# Mutating an antibody Fv against gamma-glutamylcyclotransferase

The target was a gamma-glutamylcyclotransferase from Pseudomonadota.

Target sequence: MNSLFVYGTLAPGERNAHIMDGMTGTWQKASVRGKKFIKGWGRSKLAPGFFPDPNGDLVKGLIFRSNDLPAHWQRLDDFEGADYQRVEIEAILDTGELITTFIYRAVPRT

Starting Fv, with heavy chain (HC) and light chain (LC) each numbered sequentially: VH: QVQLQESGPGLVAPSQSLSITCTVSGFSLTSYYVNWVRQPPGKGLEWLGMIATGGHTSYNSALKSRLSISKDNSKSQVFLKMNSLHTDDTARYYCAREDDLSFDYWGQGTTVTVSS VL: DIVLTQSPASLSASVGETVTITCRASGNIDEELAWYQQKQGKSPQLLVYYAEYLDDGVPSRFSGSGSGTQYSLKINSLQPDDFGSYYCQHAAAVVTFGGGTKLEIK

The two are predicted to dock like this:
């Protein structure tokens, strides 16, 4: 599936929404199971981080679907940097439907 | 050491254009966003616009038709251009580095007076 | 676009007093709010980020708080160096500043 779940500033209207420019696609409300730390990630250590956990709480966000994503994954990976890793996760749509999507999870601090 | 320094014309006549250069050091324009902010004498801060690491720009809605922001990464310079100046554009003009939604370093600012 | 309404516009206080400055957003901003201090004749300086975290070197007598649409900056035990102007800020697709609060010595 060519999709990305976002829970931070890449979302429409947010500070970094422009990073998603150049791709034609759709946005849809969804949730993923895990834990979102408010901050601790990114260059300034103020960006949020998500840790997958199948037994965790629902974390709200948006799924971006686009056939253009394969041409942009490297650029998006470079933007997110070393504090994040792109992985697959099961997301829950507002309808209750389950889909597999990509997410940028936080890399543990050590 | 992170530094930003604005360089502008000082005095400009109405209806002309303003060009200000922000020269940065201690960081790369490929790693940080830069914002422009102005402050009229005795008044508050007004955001003008920004340029992102990849060259995307965003502008104050009320001023967008008159503003252009560009940069040269290799020269470590960010440029502000404002057309069709009015006396109300008299202000101190700042550039500032953005890190995670906040402006952590500011230049000293340069005063621009628009007067005939 | 988010509008930030800052109050009061000006405030007089004495050294040693505690003051609170408020910033109200026209919509929920999820604590994505910064505070800046500007001393007369100087550039603004970052004071608080993400509503509550102090920038390096900021004295602990400053504190930020709030959530949703309501935010505050509190300054305990005012010092002579604290007088000046204060601005709140929110950054999204566009950036918005509050109108400012001038803090003057009484």
């Amino acid at each position: 599936m060519n999709s990305l779940f976002v829970y931070g500033t890449l979302a429409p209207g947010e500070r970094n929404a422009h990073i998603m420019d150049g791709m034609t696609g759709t946005w849809q409300k969804a949730s993923v199971r895990g834990k979102k730390f408010i901050k601790g990630w990114g260059r300034s250590k103020l960006a949020p981080g998500f840790f997958p956990d199948p037994n965790g709480d629902l974390v709200k966000g948006l799924i971006f679907r686009s056939n253009d994503l394969p041409a942009h994954w490297q650029r998006l990976d470079d933007f997110e940097g070393a504090d994040y890793q792109r992985v697959e996760i099961e997301a829950i749509l507002d309808t209750g439907e389950l889909i597999t999507t990509f997410i940028y999870r936080a890399v543990p601090r050590t | 050491q992170v530094q930003l320094q604005e360089s502008g014309p000082g005095l400009v006549a109405p209806s002309q254009s303003l060009s200000i250069t922000c020269t940065v050091s201690g960081f790369s324009l490929t790693s940080y966003y830069v914002n422009w902010v102005r402050q009229p004498p005795g008044k508050g801060l007004e955001w003008l616009g920004m340029i992102a690491t990849g060259g995307h720009t965003s502008y104050n809605s009320a001023l967008k038709s008159r503003l252009s922001i560009s940069k040269d990464n290799s020269k470590s310079q960010v440029f502000l251009k404002m057309n069709s100046l009015h006396t109300d554009d008299t202000a101190r003009y700042y550039c500032a580095r953005e890190d995670d939604l906040s402006f952590d370093y500011w230049g000293q600012g340069t005063t621009v007076t628009v007067s005939s | 676009d988010i509008v930030l309404t800052q109050s009061p516009a000006s405030l007089s206080a004495s050294v040693g007093e505690t003051v609170t400055i408020t910033c109200r957003a026209s919509g929920n901003i999820d604590e994505e709010l910064a505070w800046y201090q500007q001393k007369q004749g100087k550039s603004p300086q970052l004071l608080v980020y993400y509503a509550e975290y102090l920038d390096d070197g900021v004295p602990s007598r400053f504190s930020g708080s709030g959530s949703g649409t309501q935010y505050s900056l509190k300054i305990n035990s005012l010092q002579p160096d604290d007088f000046g102007s204060y601005y709140c800020q929110h950054a999204a697709a566009v950036v918005t500043f509050g109108g400012g609060t001038k803090l003057e010595i009484k």

All structures and binding outcomes described here were computed rather than measured.

## HC D100A/LC V95T

HC D100, in CDR-H3, hydrogen-bonded to target S44, while LC V95, in CDR-L3, grazed target R15. When introduced into the starting Fv, D100A/V95T improved predicted binding and became the running best. HC A100 packed against target L46, and LC T95 hydrogen-bonded to R15. Both mutations plausibly helped, matching a methyl group to leucine and a hydroxyl to arginine.

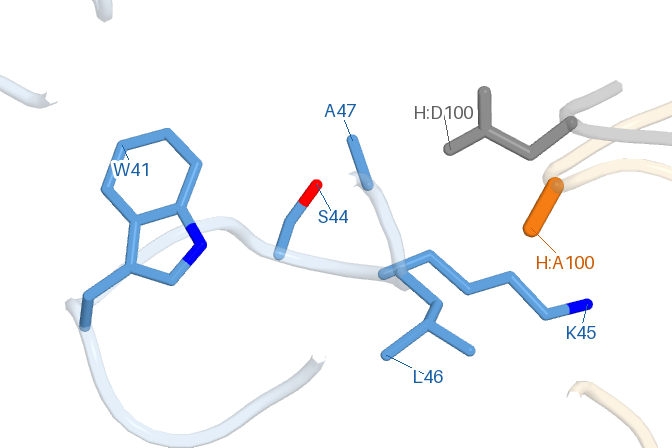
HC D100A near target S44 and L46, with the old side chain gray, the new one orange and target residues blue. These views use one predicted model apiece and draw its polar contacts as dashes; the text follows the consensus of the predictions, so the two can differ.

## LC A91V/A93P

LC A91 lay against target R15, and LC A93 shared a backbone hydrogen bond with target G13. In the running best, A91V/A93P appeared highly unfavorable to predicted binding. No reliable pose emerged. Proline lacks an amide hydrogen and restricts the backbone, so it may have disrupted the pairing with G13.

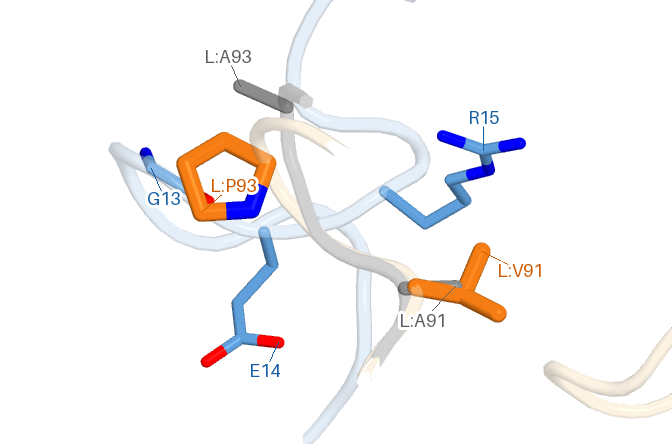
LC A91V/A93P overlaid on the earlier pose, beside target G13, E14 and R15.

## HC D99Q/LC A92W

HC D99 rested on target K45, and the backbone of LC A92 hydrogen-bonded to target R15. This pair of mutations hurt predicted binding badly. The mutant could not be placed with confidence. Glutamine removed a negative charge beside a lysine, and tryptophan may have crowded the R15 loop.

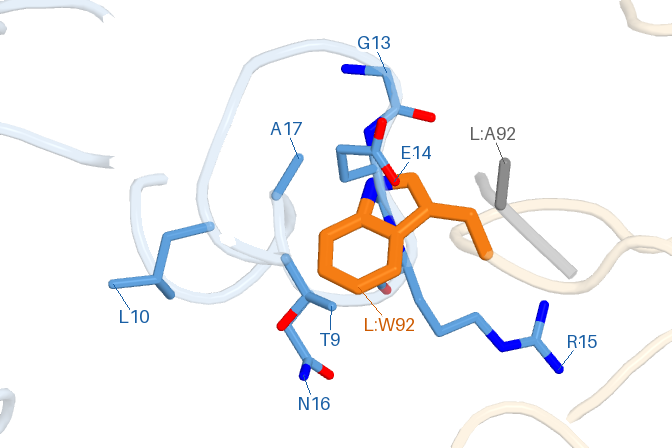
LC A92W overlaid on the earlier pose, near target T9 and G13 through A17.

## HC Y33Q/LC Y53I

HC Y33 hydrogen-bonded to target N16 and H18, while LC Y53 covered target I38, K39 and L46. Introducing Y33Q/Y53I severely impaired predicted binding. The pose became uncertain, perhaps because aromatic rings were removed from separate parts of the interface at once.

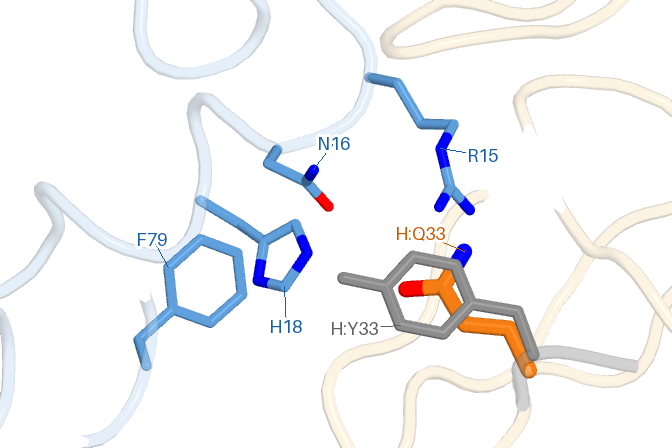
HC Y33Q near target R15, N16, H18 and F79.

## HC T53I/LC Y49M

HC T53 had no stable target contact, and the framework residue LC Y49 packed against target K45 and L46. T53I/Y49M seemed highly favorable to predicted binding and became the running best. HC I53 still made no lasting contact, while LC M49 lay against L46. Flexible methionine may have fitted the leucine better, although the contacts did not explain so large a gain.

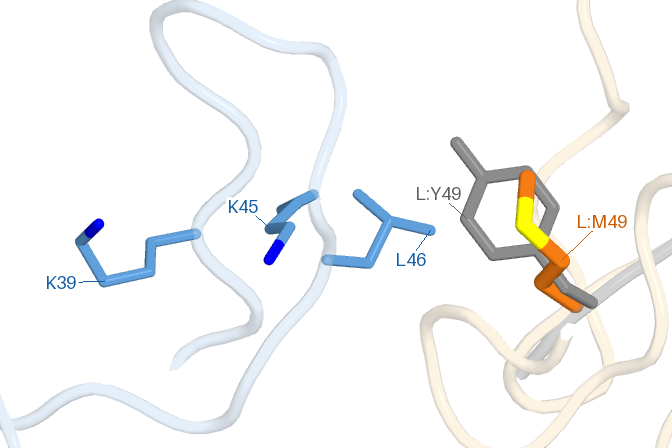
LC Y49M beside target K39, K45 and L46.

## HC A100P/LC M49Y

HC A100 and LC M49 both touched target L46. Exchanging them for proline and the original tyrosine was predicted to hurt binding greatly. Neither new residue kept a stable target contact. Lost packing around L46 was a likely cause, but the reversion could not be judged apart from the proline.

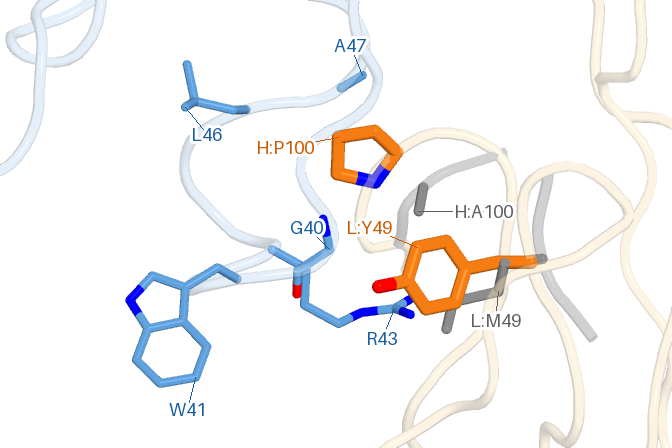
HC A100P/LC M49Y near target W41, R43 and L46.

## HC H56Y/LC A91V

HC H56 leaned on target H18, and LC A91 on target R15. When introduced together, H56Y/A91V improved predicted binding, giving a new running best. Both contacts persisted, and HC Y32 gained a hydrogen bond to the backbone of target R43. The larger side chains may have packed more snugly. That valine was accommodated here also pointed to proline as the problem in LC A91V/A93P.

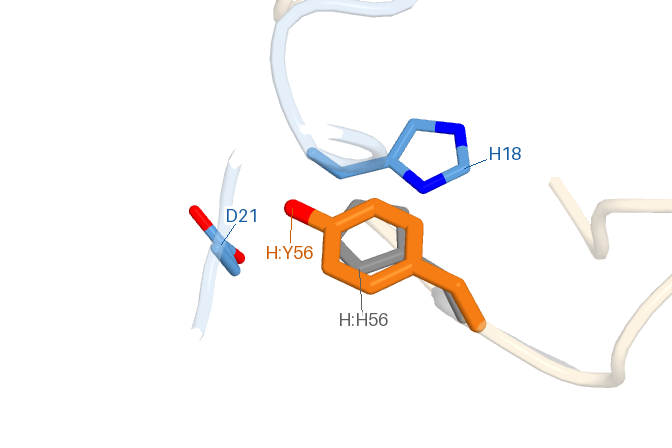
HC H56Y beside target H18 and D21.

## HC N35P/LC Y53R

HC N35 hydrogen-bonded to target R15, and LC Y53 packed against target I38 and L46. In the running best, N35P/Y53R looked strongly unfavorable to predicted binding. No dependable pose was found. Proline removed a partner of R15 and may have distorted its own strand, while arginine probably suited the hydrophobic patch poorly.

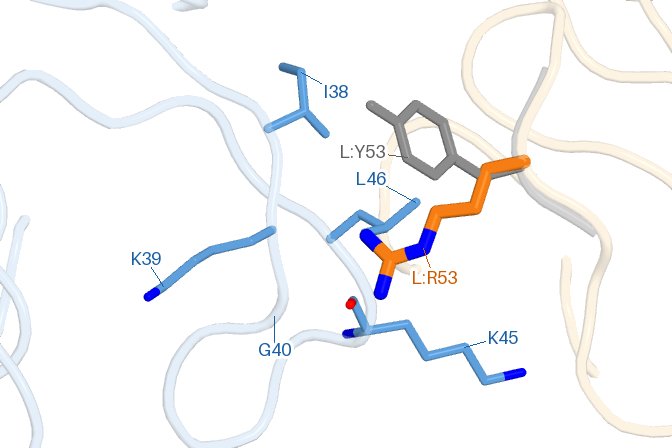
LC Y53R overlaid on the earlier pose, near target I38, K39 and L46.

## LC D55Y/V91I

LC D55 formed a salt bridge with target K45, and LC V91 touched target R15. This combination hurt predicted binding substantially. LC I91 still met R15, but LC Y55 made no stable contact. HC Y32 and D99 also lost hydrogen bonds to target R43 and S44, respectively. Removing the salt bridge may have loosened that whole loop, though crowding by isoleucine remained possible.

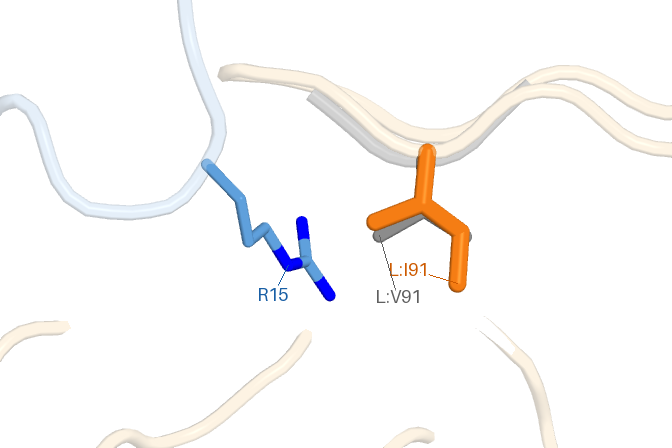
LC V91I beside target R15.

## HC Y32R/A100V

HC Y32 packed against target R43 and hydrogen-bonded to its backbone, while HC A100 touched target L46. Introducing Y32R/A100V impaired predicted binding. HC V100 retained L46 and LC Y53 reached target K39, but HC R32 had no lasting contact, and HC D99 lost its hydrogen bonds to target S44 and K45. Repulsion between the arginines, or the bulkier valine, may have displaced the loop.

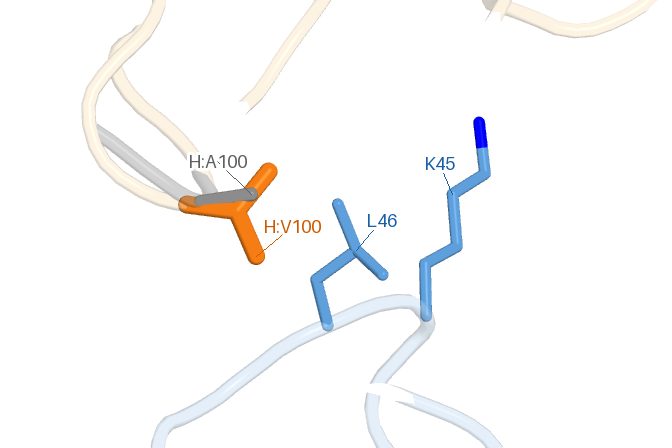
HC A100V beside target K45 and L46.

## HC S31L/LC Y53W

HC S31 only brushed target R43, while LC Y53 lay on target I38 and L46. S31L/Y53W seemed inconsequential for predicted binding, and the running best was retained. HC L31 packed against R43, and LC W53 kept L46 but not I38. Gain and loss may have canceled, or another aromatic ring may simply have sufficed at LC 53.

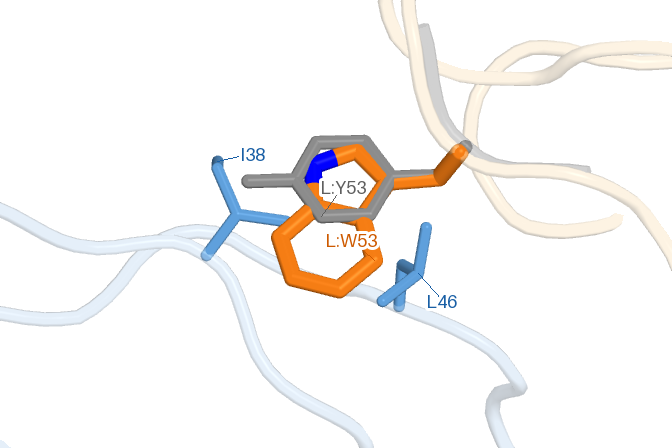
LC Y53W beside target I38 and L46.

## HC S31Y/D99Q

HC S31 skimmed target R43, whereas HC D99 packed against target S44 and K45, hydrogen-bonding to S44 and the K45 backbone. Together, these mutations hurt predicted binding severely. The pose shifted, and neither new residue held the target. HC Y32 lost its hydrogen bond to R43, and HC D104 its packing on K45. With both D99Q mutants faring poorly, the short, charged aspartate seemed important to this loop.

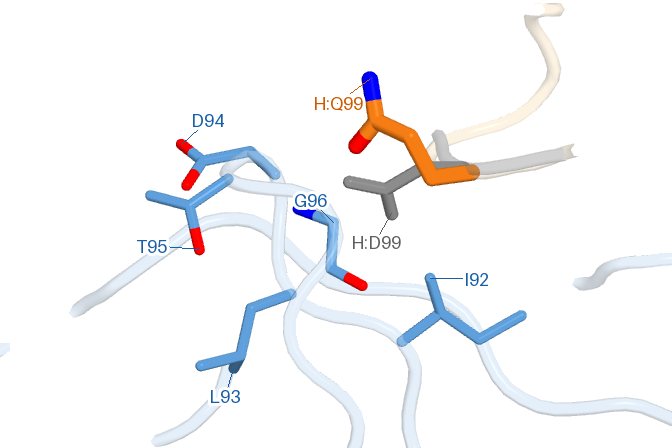
HC D99Q with the earlier binder overlaid on the new pose, near target I92 through G96.

## HC L101D/LC Y53R

HC L101 packed against target T9 and R15, and LC Y53 against target I38 and L46. When introduced into the running best, L101D/Y53R greatly impaired predicted binding. The mutant had no trustworthy pose. Both mutations put a charge where a hydrophobic surface had packed, and the cost of burying it may have outweighed any attraction between aspartate and R15.

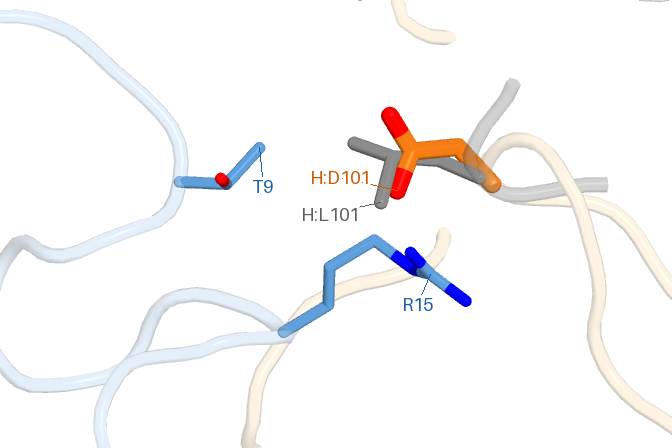
HC L101D near target T9 and R15.

## HC S31D/LC V94D

HC S31 and LC V94 made only glancing contact with target R43 and R15, respectively. S31D/V94D appeared to matter little to predicted binding and was not carried forward. Neither aspartate engaged the target, and HC Y32 lost its hydrogen bond to R43. These positions were probably too peripheral to form lasting salt bridges.

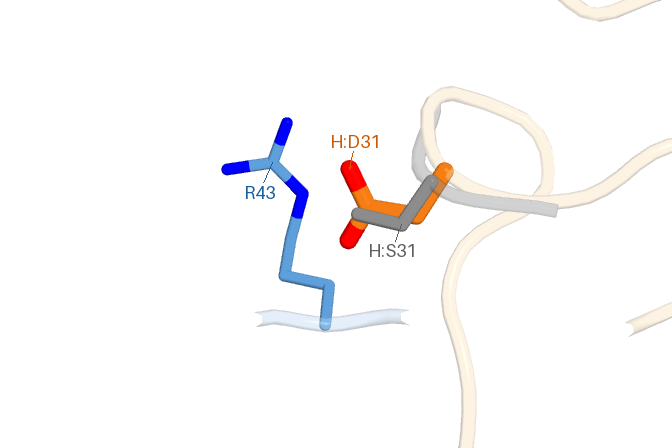
HC S31D near target R43.

## HC Y32R/D99Y

HC Y32 held target R43, and HC D99 held target S44 and K45. Replacing both hurt predicted binding sharply. In a shifted pose, HC R32 had no stable contact and HC Y99 merely grazed S44. Target K45 also lost its salt bridge with HC D104 and its packing with LC M49. Adding positive charge while removing negative charge probably worked against this basic loop.

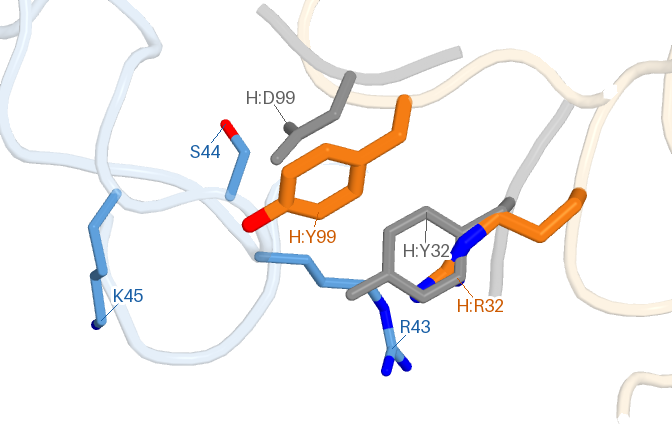
HC Y32R/D99Y near target R43, S44 and K45.

## HC A100P/LC A93E

HC A100 packed against target L46, and LC A93 lay on target G13, pairing with its backbone. Introducing A100P/A93E markedly impaired predicted binding. LC E93 preserved the G13 contacts and added a backbone hydrogen bond to target R15, but HC P100 scarcely reached target S44 and L46. Proline, which had also lost its hold in the other A100P mutant, was the likelier cause.

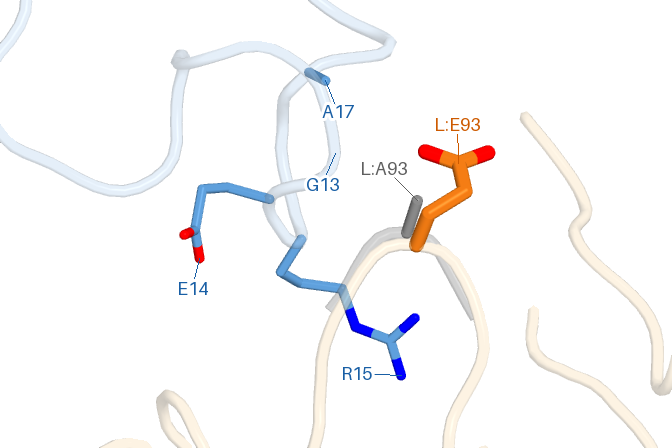
LC A93E beside target G13, E14, R15 and A17.

## HC S31I/M50D

HC S31 lightly touched target R43, and HC M50 packed against target R15. In the running best, S31I/M50D seemed unfavorable to predicted binding. HC I31 packed on R43, HC D50 formed a salt bridge with R15, and HC Y33 came to rest on R15. However, HC N35 and LC A92 lost their hydrogen bonds to R15, and HC Y33 lost its bond to target H18. The salt bridge apparently came at the expense of an established network.

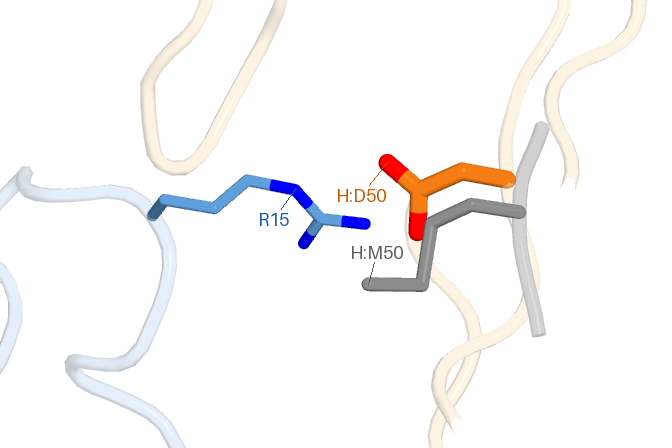
HC M50D beside target R15.

## The final design and what the target favored

The best design carried HC T53I/H56Y/D100A and LC Y49M/A91V/V95T. It had a confidently modeled interface and far better predicted binding than the starting Fv.

Final sequence: VH: QVQLQESGPGLVAPSQSLSITCTVSGFSLTSYYVNWVRQPPGKGLEWLGMIAIGGYTSYNSALKSRLSISKDNSKSQVFLKMNSLHTDDTARYYCAREDALSFDYWGQGTTVTVSS VL: DIVLTQSPASLSASVGETVTITCRASGNIDEELAWYQQKQGKSPQLLVMYAEYLDDGVPSRFSGSGSGTQYSLKINSLQPDDFGSYYCQHVAAVTTFGGGTKLEIK

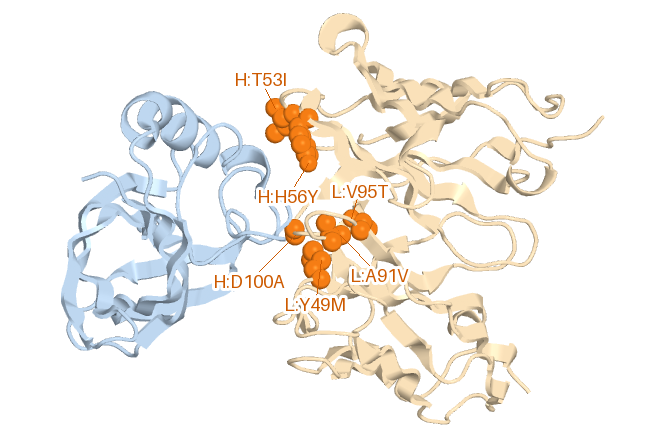
The final complex, with the target pale blue, the binder pale orange and side chains that differ from the start as orange spheres.

Because mutations came in pairs, preferences at single positions remained inferences. Around target R15, the predictions favored a mixed pocket: a salt bridge from HC E98, hydrogen bonds from HC N35, LC T95 and the LC A92 backbone, and nonpolar packing from HC M50, HC L101 and LC V91. Nearby, HC Y33 bonded to target N16 and H18, HC Y56 packed on H18, and the LC A93 backbone paired with target G13.

Along target R43 to K45, the predictions favored tyrosine at HC 32 and aspartates at HC 99, HC 104 and LC 55. Target L46 and I38 suited hydrophobic partners: small alanine at HC 100, methionine at LC 49 and aromatic rings at LC 50 and 53. HC 31 and LC 94 appeared more permissive.

The predictions argued against proline at HC 35, HC 100 or LC 93, great bulk at LC 92, arginine at HC 32 or LC 53, and loss of the aspartates facing K45. They also disfavored trading the nonpolar packing around R15 for additional negative charge.